The starting design was a 65-residue minibinder with three helices, set against the HTH-type transcriptional activator RhaS from Caproicibacter fermentans. All structures and outcomes here come from a predictive model, and real binding may differ.

Target sequence: MTGAHVTGDMGHFRPAFWVKKVPALTRGYVCKILSEKEFEEKTRSLKHFNTVLQFIEDNYDKKIRLKELADSANLSACHFCRTFKQITGKTLTNYVNEIRLEKAACFLKQTDLNITETALKCGFDSISYFNRLFSRHYKISPTKFRKANMQ

Starting binder sequence: MEEKEILKEYIKEEYEEFMKDAKNEKEREKLRSKYERSLKLLEKLSPEEFVDEVMPELLFGGIFN

Predicted structure:
Amino acid sequence: MTGAHVTGDMGHFRPAFWVKKVPALTRGYVCKILSEKEFEEKTRSLKHFNTVLQFIEDNYDKKIRLKELADSANLSACHFCRTFKQITGKTLTNYVNEIRLEKAACFLKQTDLNITETALKCGFDSISYFNRLFSRHYKISPTKFRKANMQ
Amino acid sequence: MEEKEILKEYIKEEYEEFMKDAKNEKEREKLRSKYERSLKLLEKLSPEEFVDEVMPELLFGGIFN
């Protein structure tokens, strides 16, 4: 049932089910085939969780604590972990790190912050880890990324 | 699913992701050691205690410093 969906191209399988309405569900995953009922349930769950996702977007550069987010969503920590993974496809840590990397890429394009300053401003505690994670994600080092995208 | 099983899966996924970025066996051993200790603590602590005491921040982020 994932055959047309084997390509991983969202535009080639029933995109009306989930591409337009649940972008968070499409960000870290290979295509899923959802019934119309399942799609509506995922969409409703995402709307309830939107405040958590917006908080992360607005505070990615600060310490983010799983328990505090779970409390704000009125969930136990365990249920938050499961719900967050179901909605985003990622653990909280991995989701936050991807946002931090995206913001770091923006800083490298738009500012003169050095690599260390960029990592710290994006909330990374370890410059060594930032460099490794950035390079794995973007396939080039932060320094090379800046050179390739000089303005 | 039992709360501890949910936390075990969470820890495992984070561990596996960090292992992708380890450069050498010393770093892999540090990650493995912390992962194994976290599992032992999860057996001893309630789920809430584990979250409060072991997961206040990113579990594996300091390994590469």
């Amino acid at each position: 049932m994932t055959g047309a969906h084997v390509t991983g191209d969202m535009g080639h399988f029933r995109p009306a089910f989930w591409v337009k309405k649940v972008p968070a569900l499409t960000r870290g995953y290979v295509c899923k085939i959802l019934s119309e009922k399942e799609f509506e349930e995922k969409t409703r769950s995402l709307k309830h969780f939107n405040t958590v996702l917006q908080f992360i977007e607005d505070n990615y550069d600060k310490k983010i604590r799983l328990k505090e987010l779970a409390d704000s969503a009125n969930l136990s920590a365990c249920h938050f972990c499961r719900t967050f993974k179901q909605i985003t496809g990622k653990t909280l840590t991995n989701y936050v790190n991807e946002i931090r990397l995206e913001k770091a890429a923006c800083f490298l394009k738009q500012t003169d912050l050095n690599i260390t300053e960029t990592a710290l401003k994006c909330g990374f505690d370890s410059i060594s880890y930032f460099n490794r994670l950035f390079s794995r994600h973007y396939k080039i080092s932060p320094t090379k990324f800046r050179k390739a995208n000089m303005q | 699913m039992e709360e501890k099983e949910i936390l075990k899966e969470y820890i495992k996924e984070e561990y596996e992701e960090f292992m992708k970025d380890a450069k050498n066996e010393k770093e892999r051993e540090k990650l493995r050691s912390k992962y194994e200790r976290s599992l032992k603590l999860l057996e001893k602590l309630s789920p809430e205690e584990f979250v409060d005491e072991v997961m206040p921040e990113l579990l594996f982020g300091g390994i590469f410093n």

The binder's first helix ran along the target, with Ile6 against target Cys78 and Arg82, Tyr10 against Leu66, Cys81 and Thr91, and Asp21 in a salt bridge with Arg136. Binder Val51, on the third helix, met target Ala77, while Phe64 in the tail lay against Tyr129 and Arg132.

The first trial changed Glu48 to Gln and Phe64 to Trp, and was inferior to the start by the score. Gln48 reached target Lys67, and Trp64 kept the contacts of the smaller ring. Elsewhere, binder Tyr10 left target Leu66 and binder Glu57 lost its salt bridge to Arg65, which may have outweighed the gain.

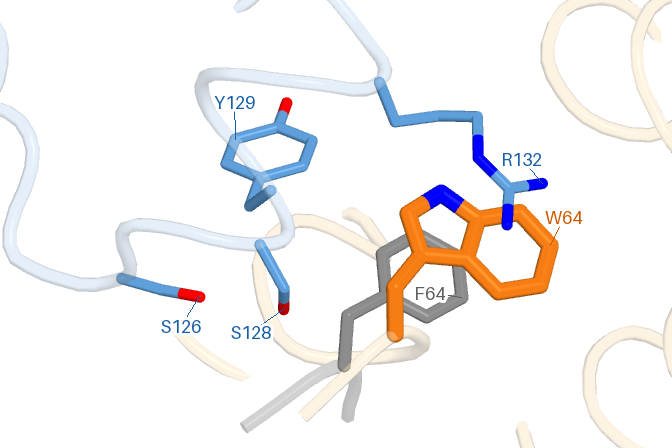
Phe64 to Trp beside target Ser126, Ser128, Tyr129 and Arg132, with the old side chain gray, the new one orange and target residues blue. Only one of the repeated predictions is pictured each time, with dashes for its possible hydrogen bonds; the description keeps to bonds found in a majority of the models.

Ile6 to Phe, with Asp21 to Leu, gave a superior score. Phe6 gave up target Cys78, kept Arg82 and added Cys81 and Lys85. Leu21 surrendered the salt bridge to target Arg136 but nestled among Tyr129, Arg132, Leu133 and Arg136. Arginine and lysine have long hydrocarbon stems, so nonpolar side chains can suit even a charged patch. Both edits were kept, though their separate contributions were unknown.

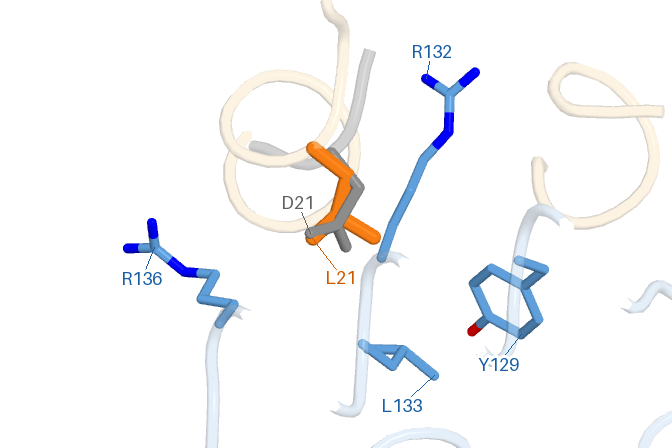
Asp21 to Leu among target Tyr129, Arg132, Leu133 and Arg136.

The next trial, Phe6 to Gln and Ala22 to Trp, was far inferior to the best design so far. The model could not place this binder reliably, so there were no new contacts to interpret. Removing the ring from target Cys81, Arg82 and Lys85, or adding bulk where Ala22 had grazed Arg132, could have been responsible.

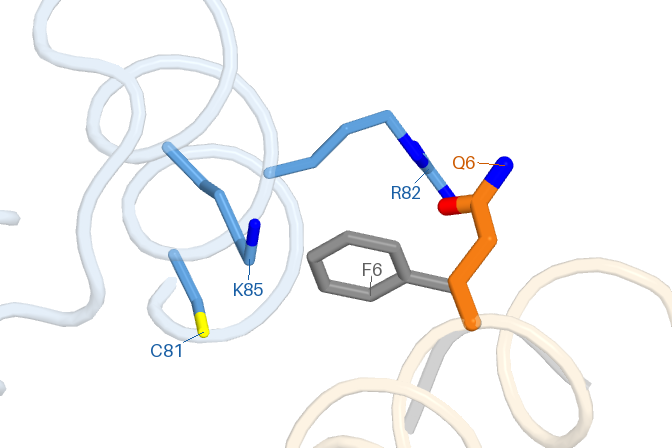
Phe6 to Gln, laid onto the earlier pose, with target Cys81, Arg82 and Lys85.

Changing Val51 to Trp and Asn65 to Gln produced an inferior score. Trp51 added target Cys81 to valine's partners, Leu66, Ala77 and Cys78, while Gln65 lost the hydrogen bond to Ser126. Binder Leu59 and Phe60 gained contacts, but Phe6, Leu7 and Glu14 each lost one, perhaps because tryptophan crowded the first helix.

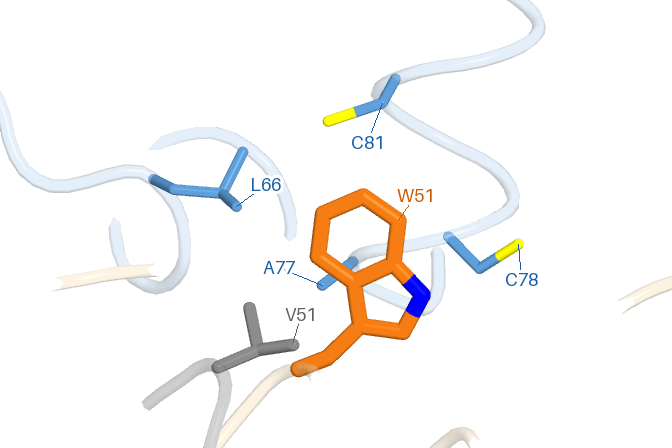
Val51 to Trp beside target Leu66, Ala77, Cys78 and Cys81.

Phe6 to Glu, made alone, was far inferior by the score. Glutamate formed a salt bridge with target Arg82 but abandoned Cys81 and Lys85, and binder Glu48 lost its hold on Ser76 and Ala77. An exposed charge pair competes with water, and this one apparently could not replace the nonpolar surface covered by the ring.

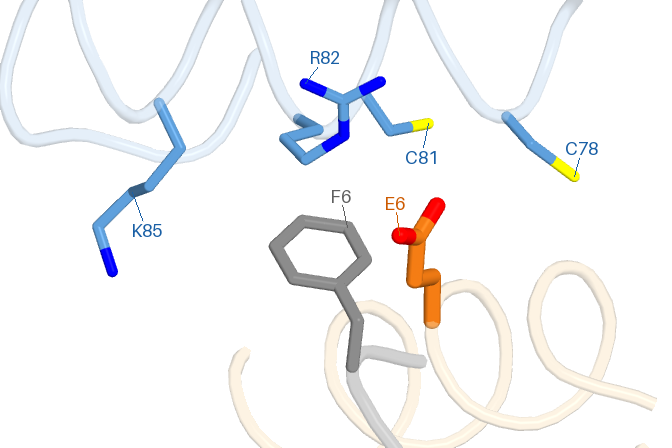
Phe6 to Glu near target Cys78, Cys81, Arg82 and Lys85.

The following trial changed only Phe18 to Asn, and its score was superior. Phenylalanine had rested against target Tyr129, which asparagine merely brushed. Meanwhile, binder Leu59 gained target Leu66, and binder Phe60 gained Ile64 and Leu92. The smaller residue may have let the tail settle, although the same gains had accompanied an inferior result in the Trp51 trial. Asn18 was carried forward.

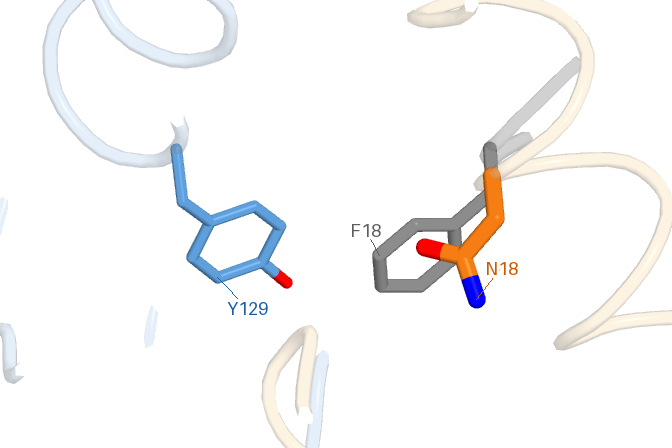
Phe18 to Asn next to target Tyr129.

Glu3 to Lys with Phe60 to Ala proved far inferior. Lys3 kept target Cys78 and added His79. Phe60 had covered target Ile64, Leu92, Thr93 and Val96 and made a backbone hydrogen bond to Thr93, and alanine held none of these. Binder Gly61 also lost its backbone bond to target Tyr129. Vacating this largely hydrophobic patch seemed the likelier cause.

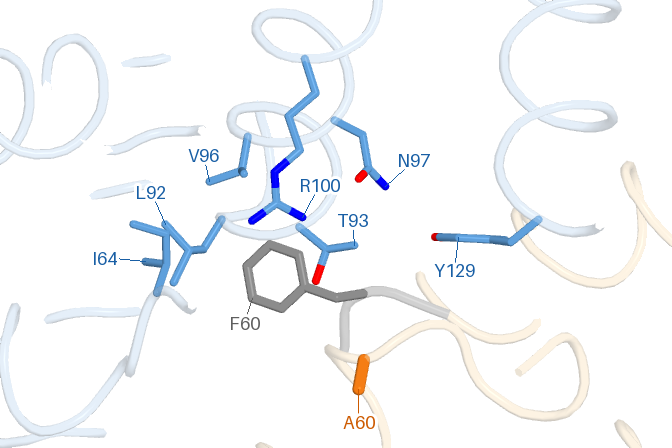
Phe60 to Ala with target Ile64, Leu92, Thr93, Val96, Asn97, Arg100 and Tyr129.

Ile11 to Val left the score essentially unchanged. Neither side chain made lasting contact with the target, so trimming one carbon presumably mattered little. Ile11 stayed.

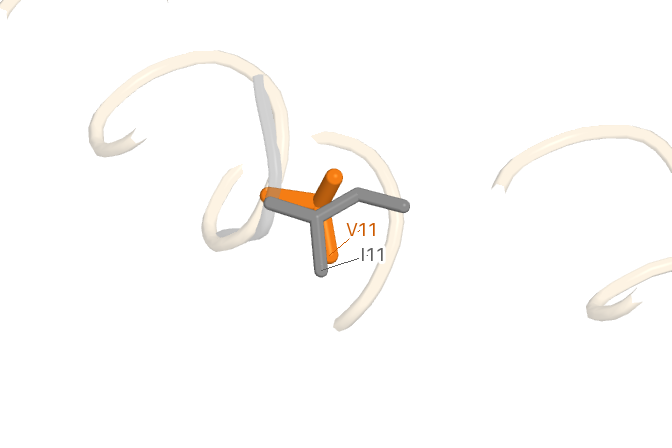
Ile11 to Val, with no target residue close enough to be drawn.

Pairing Phe6 to Glu with Glu14 to Ile gave a far inferior design. Glu6 again traded target Cys81 for a salt bridge with Arg82. Ile14, whose side chain cannot form hydrogen bonds, lost those that glutamate had made to target Thr91 and Thr93. Since Glu6 alone had already caused a large drop, the cost of Ile14 remained uncertain.

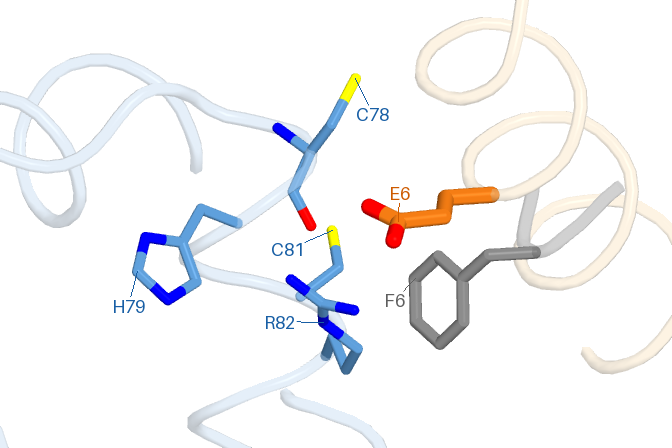
Phe6 to Glu beside target Cys78, His79, Cys81 and Arg82.

With Lys23 to Leu, the score was about level with that of the best design so far. Leucine kept the contact with target Arg132 and removed a positive charge from beside it. Any repulsion there was probably mild, as a lysine in a loop can turn its tip toward water. Lys23 was retained.

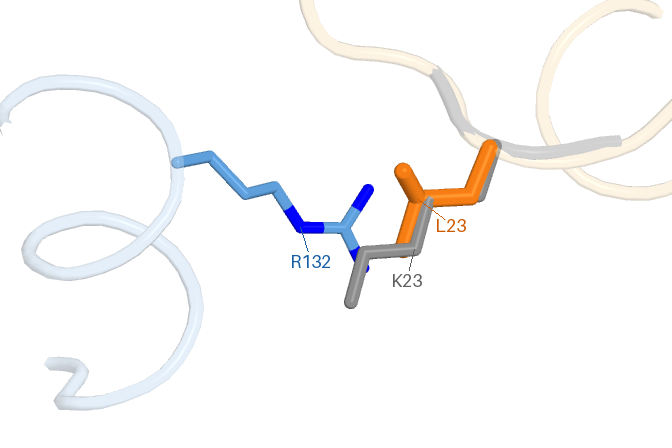
Lys23 to Leu next to target Arg132.

Asn18 to Gln and Phe60 to Ile together were inferior by the score. Gln18 lost a faint contact with target Tyr129, and Ile60 lost everything the ring had held. Isoleucine is hydrophobic too, but its shorter, branched shape may not reach into the patch around target Ile64 and Leu92.

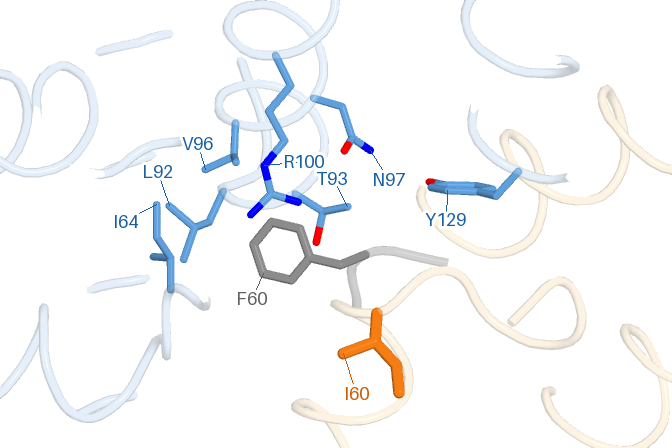
Phe60 to Ile with target Ile64, Leu92, Thr93, Val96, Asn97, Arg100 and Tyr129.

A single edit, Gly62 to Asn, led to an inferior score. Glycine had no persistent partner, and asparagine only skimmed target Ser126. However, binder Phe60 and Gly61 lost their backbone bonds to target Thr93 and Tyr129. Glycine permits unusually tight turns, so it may have supported the interface by shaping the tail.

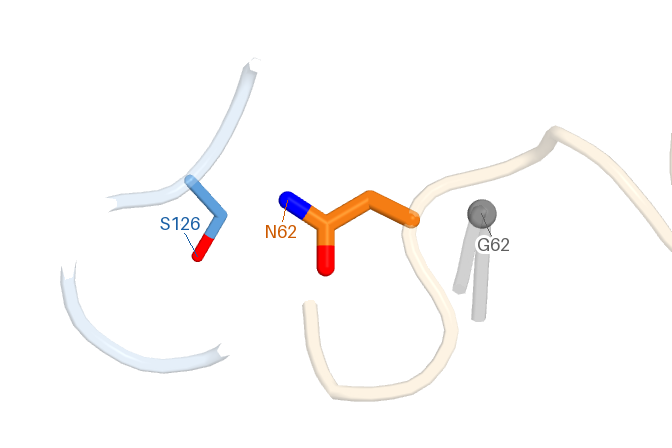
Gly62 to Asn near target Ser126.

The trial of Glu17 to Tyr and Phe64 to Arg came out far inferior. Tyr17 improved on a marginal contact with target Asn94 and added Leu133. Arg64 left target Tyr129 and Arg132 and hardly reached Asp125, while binder Phe60 let go of Thr93. A positive charge plausibly fits poorly where a ring had lain against an arginine.

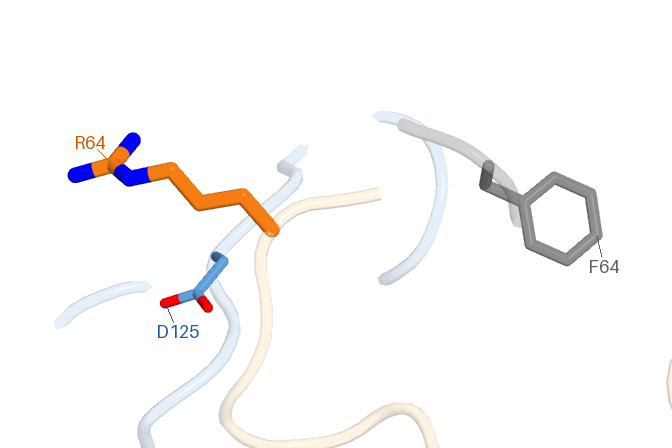
Phe64 to Arg near target Asp125, with the old binder laid onto the new pose.

Lys23 to Met, combined with Leu59 to Phe, was inferior by the score. Met23 stayed against target Arg132, but Phe59 lost leucine's contact with Leu66, and binder Phe60 slipped off Ile64. Because position 23 had already tolerated a nonpolar residue, the bulkier ring at 59 was the stronger suspect.

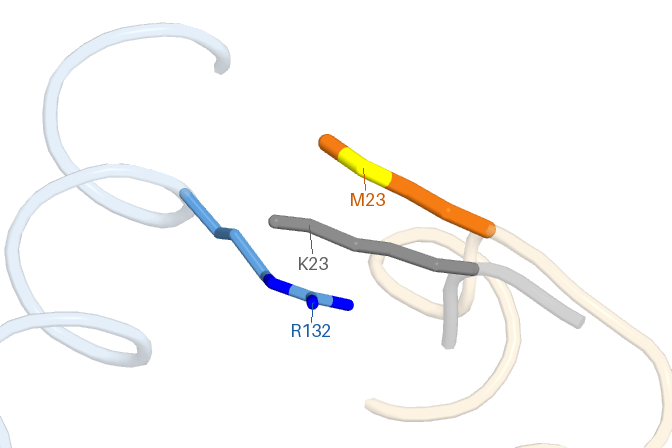
Lys23 to Met beside target Arg132.

Next came Glu13 to Arg and Phe60 to Pro, with a far inferior result. Arg13 replaced a salt bridge to target Lys85 with two positive charges close together. The binder shifted, and Pro60 left the hydrophobic patch for target Asn97, Arg100, Phe124 and Tyr129. Either the charge reversal or proline's rigid backbone could have driven the decline.

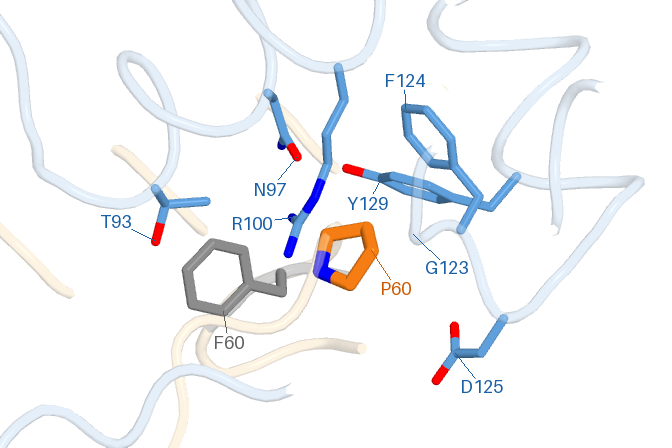
Phe60 to Pro with target Thr93, Asn97, Arg100, Gly123, Phe124, Asp125 and Tyr129.

The score was also far inferior for Val51 to Glu with Phe60 to Glu. Glu51 hydrogen-bonded to the backbone of target Ala77 and Cys78, and Glu60 left the ring's site for salt bridges with Lys63 and Arg65. Binder Tyr10, Glu14 and Gly61 each lost a hydrogen bond. The new polar contacts apparently could not make up for those displaced.

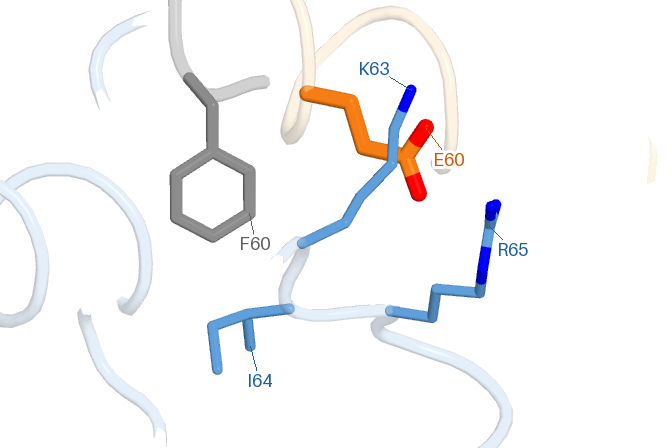
Phe60 to Glu near target Lys63, Ile64 and Arg65, with the old binder laid onto the new pose.

Glu2 to Ser with Val51 to Ala was superior to the best design so far. Glu2 had scarcely met target Arg82, whereas Ser2 bonded to it through the backbone. Ala51 kept target Ala77 and exchanged Leu66 for Cys78. Smaller side chains may have allowed a closer approach, though neither edit was tested alone. Both were carried forward.

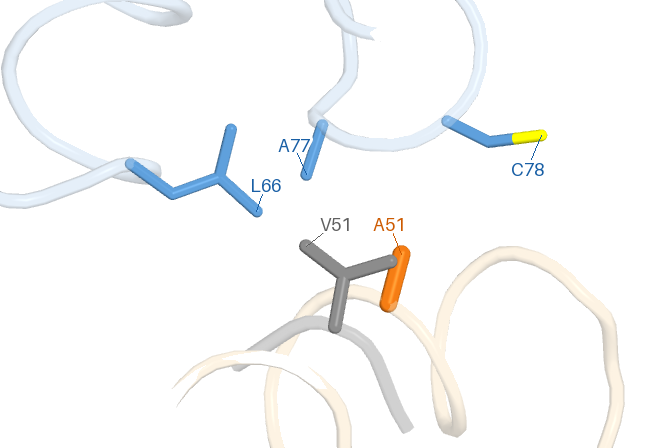
Val51 to Ala beside target Leu66, Ala77 and Cys78.

Editing Leu59 to Phe and Gly61 to Glu made the design inferior by the score. Phe59 again lost target Leu66. Glu61 bonded to the backbone of target Asp125 and Ser126, but sat near the negative charge of Asp125 and gave up glycine's bond to Tyr129. Binder Phe60 came away from target Ile64 and Leu92, suggesting that the tail had been pulled out of position.

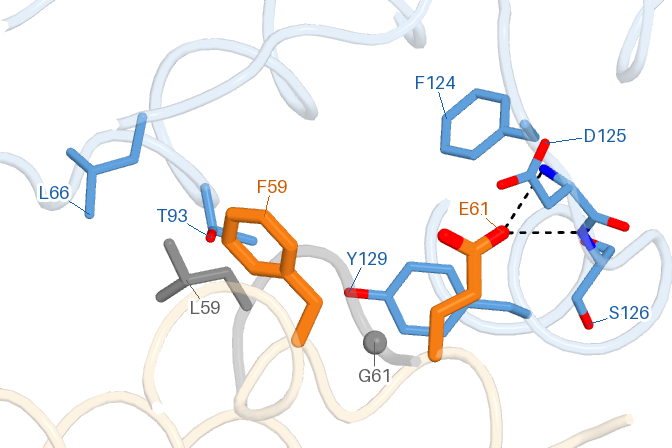
Gly61 to Glu and Leu59 to Phe with target Leu66, Thr93, Phe124, Asp125, Ser126 and Tyr129.

Ala22 to Asp, made with Phe60 to Ile, was far inferior. Asp22 gained a backbone bond to target Arg132, but its neighbors Leu21 and Lys23 each lost a contact with that arginine. Ile60 kept only a glancing contact with target Thr93, and binder Leu59 left Leu66. Both regions were disturbed, so either edit may have contributed.

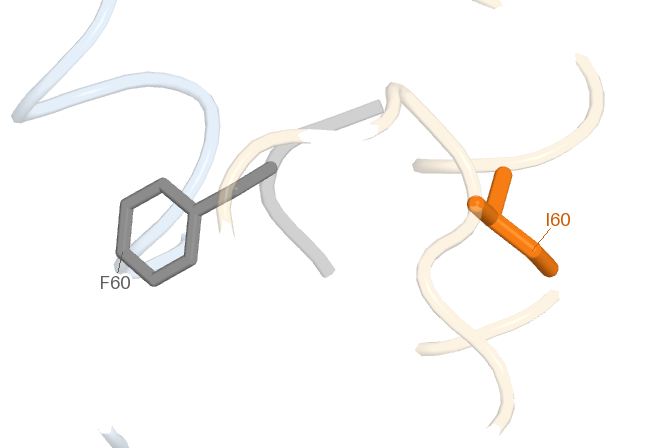
Phe60 to Ile, with the old binder laid onto the new pose and no target residue close enough to be drawn.

The best design overall carried five edits: Glu2 to Ser, Ile6 to Phe, Phe18 to Asn, Asp21 to Leu and Val51 to Ala. It was far superior to the start by the score, and its interface was predicted with confidence.

Final binder sequence: MSEKEFLKEYIKEEYEENMKLAKNEKEREKLRSKYERSLKLLEKLSPEEFADEVMPELLFGGIFN

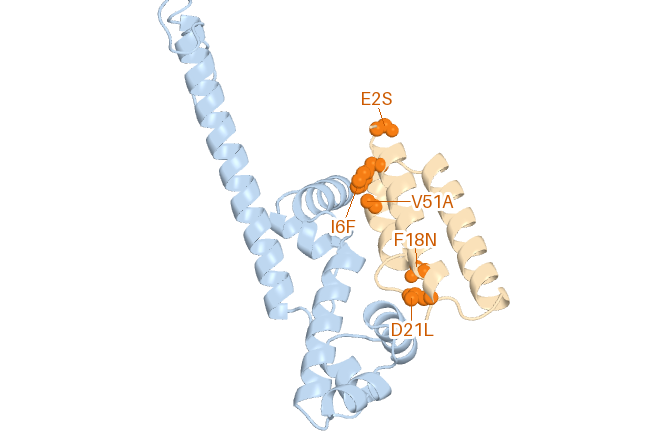
The final complex, with the target pale blue, the binder pale orange and the side chains that differ from the start as orange spheres.

For this target, the predictions favor nonpolar side chains at a few well-fitted sites. These are an aromatic ring at binder position 6 against target Cys81 and Arg82, leucine at 21 among Tyr129, Arg132, Leu133 and Arg136, and phenylalanine at 60 on Ile64, Leu92, Thr93 and Val96. Every trial that replaced Phe60 was inferior, though each included a second edit. Binder Leu59 against target Leu66, and Phe64 against Tyr129 and Arg132, add to this nonpolar cover.

Around those sites, the favored design keeps binder Tyr10 bonded to the backbone of target Leu92, Glu13 paired with Lys85, and Glu14 bonded to Thr91 and Thr93. It has small residues at 2 and 51, asparagine at 18, and glycines at 61 and 62, where the tail seems to need flexibility. Positions 11 and 23 tolerated the single edits tried. The predictions argue against trading the rings at 6 and 60 for salt bridges and, less firmly, against extra bulk at 51 or 59 and positive charge at 13 or 64.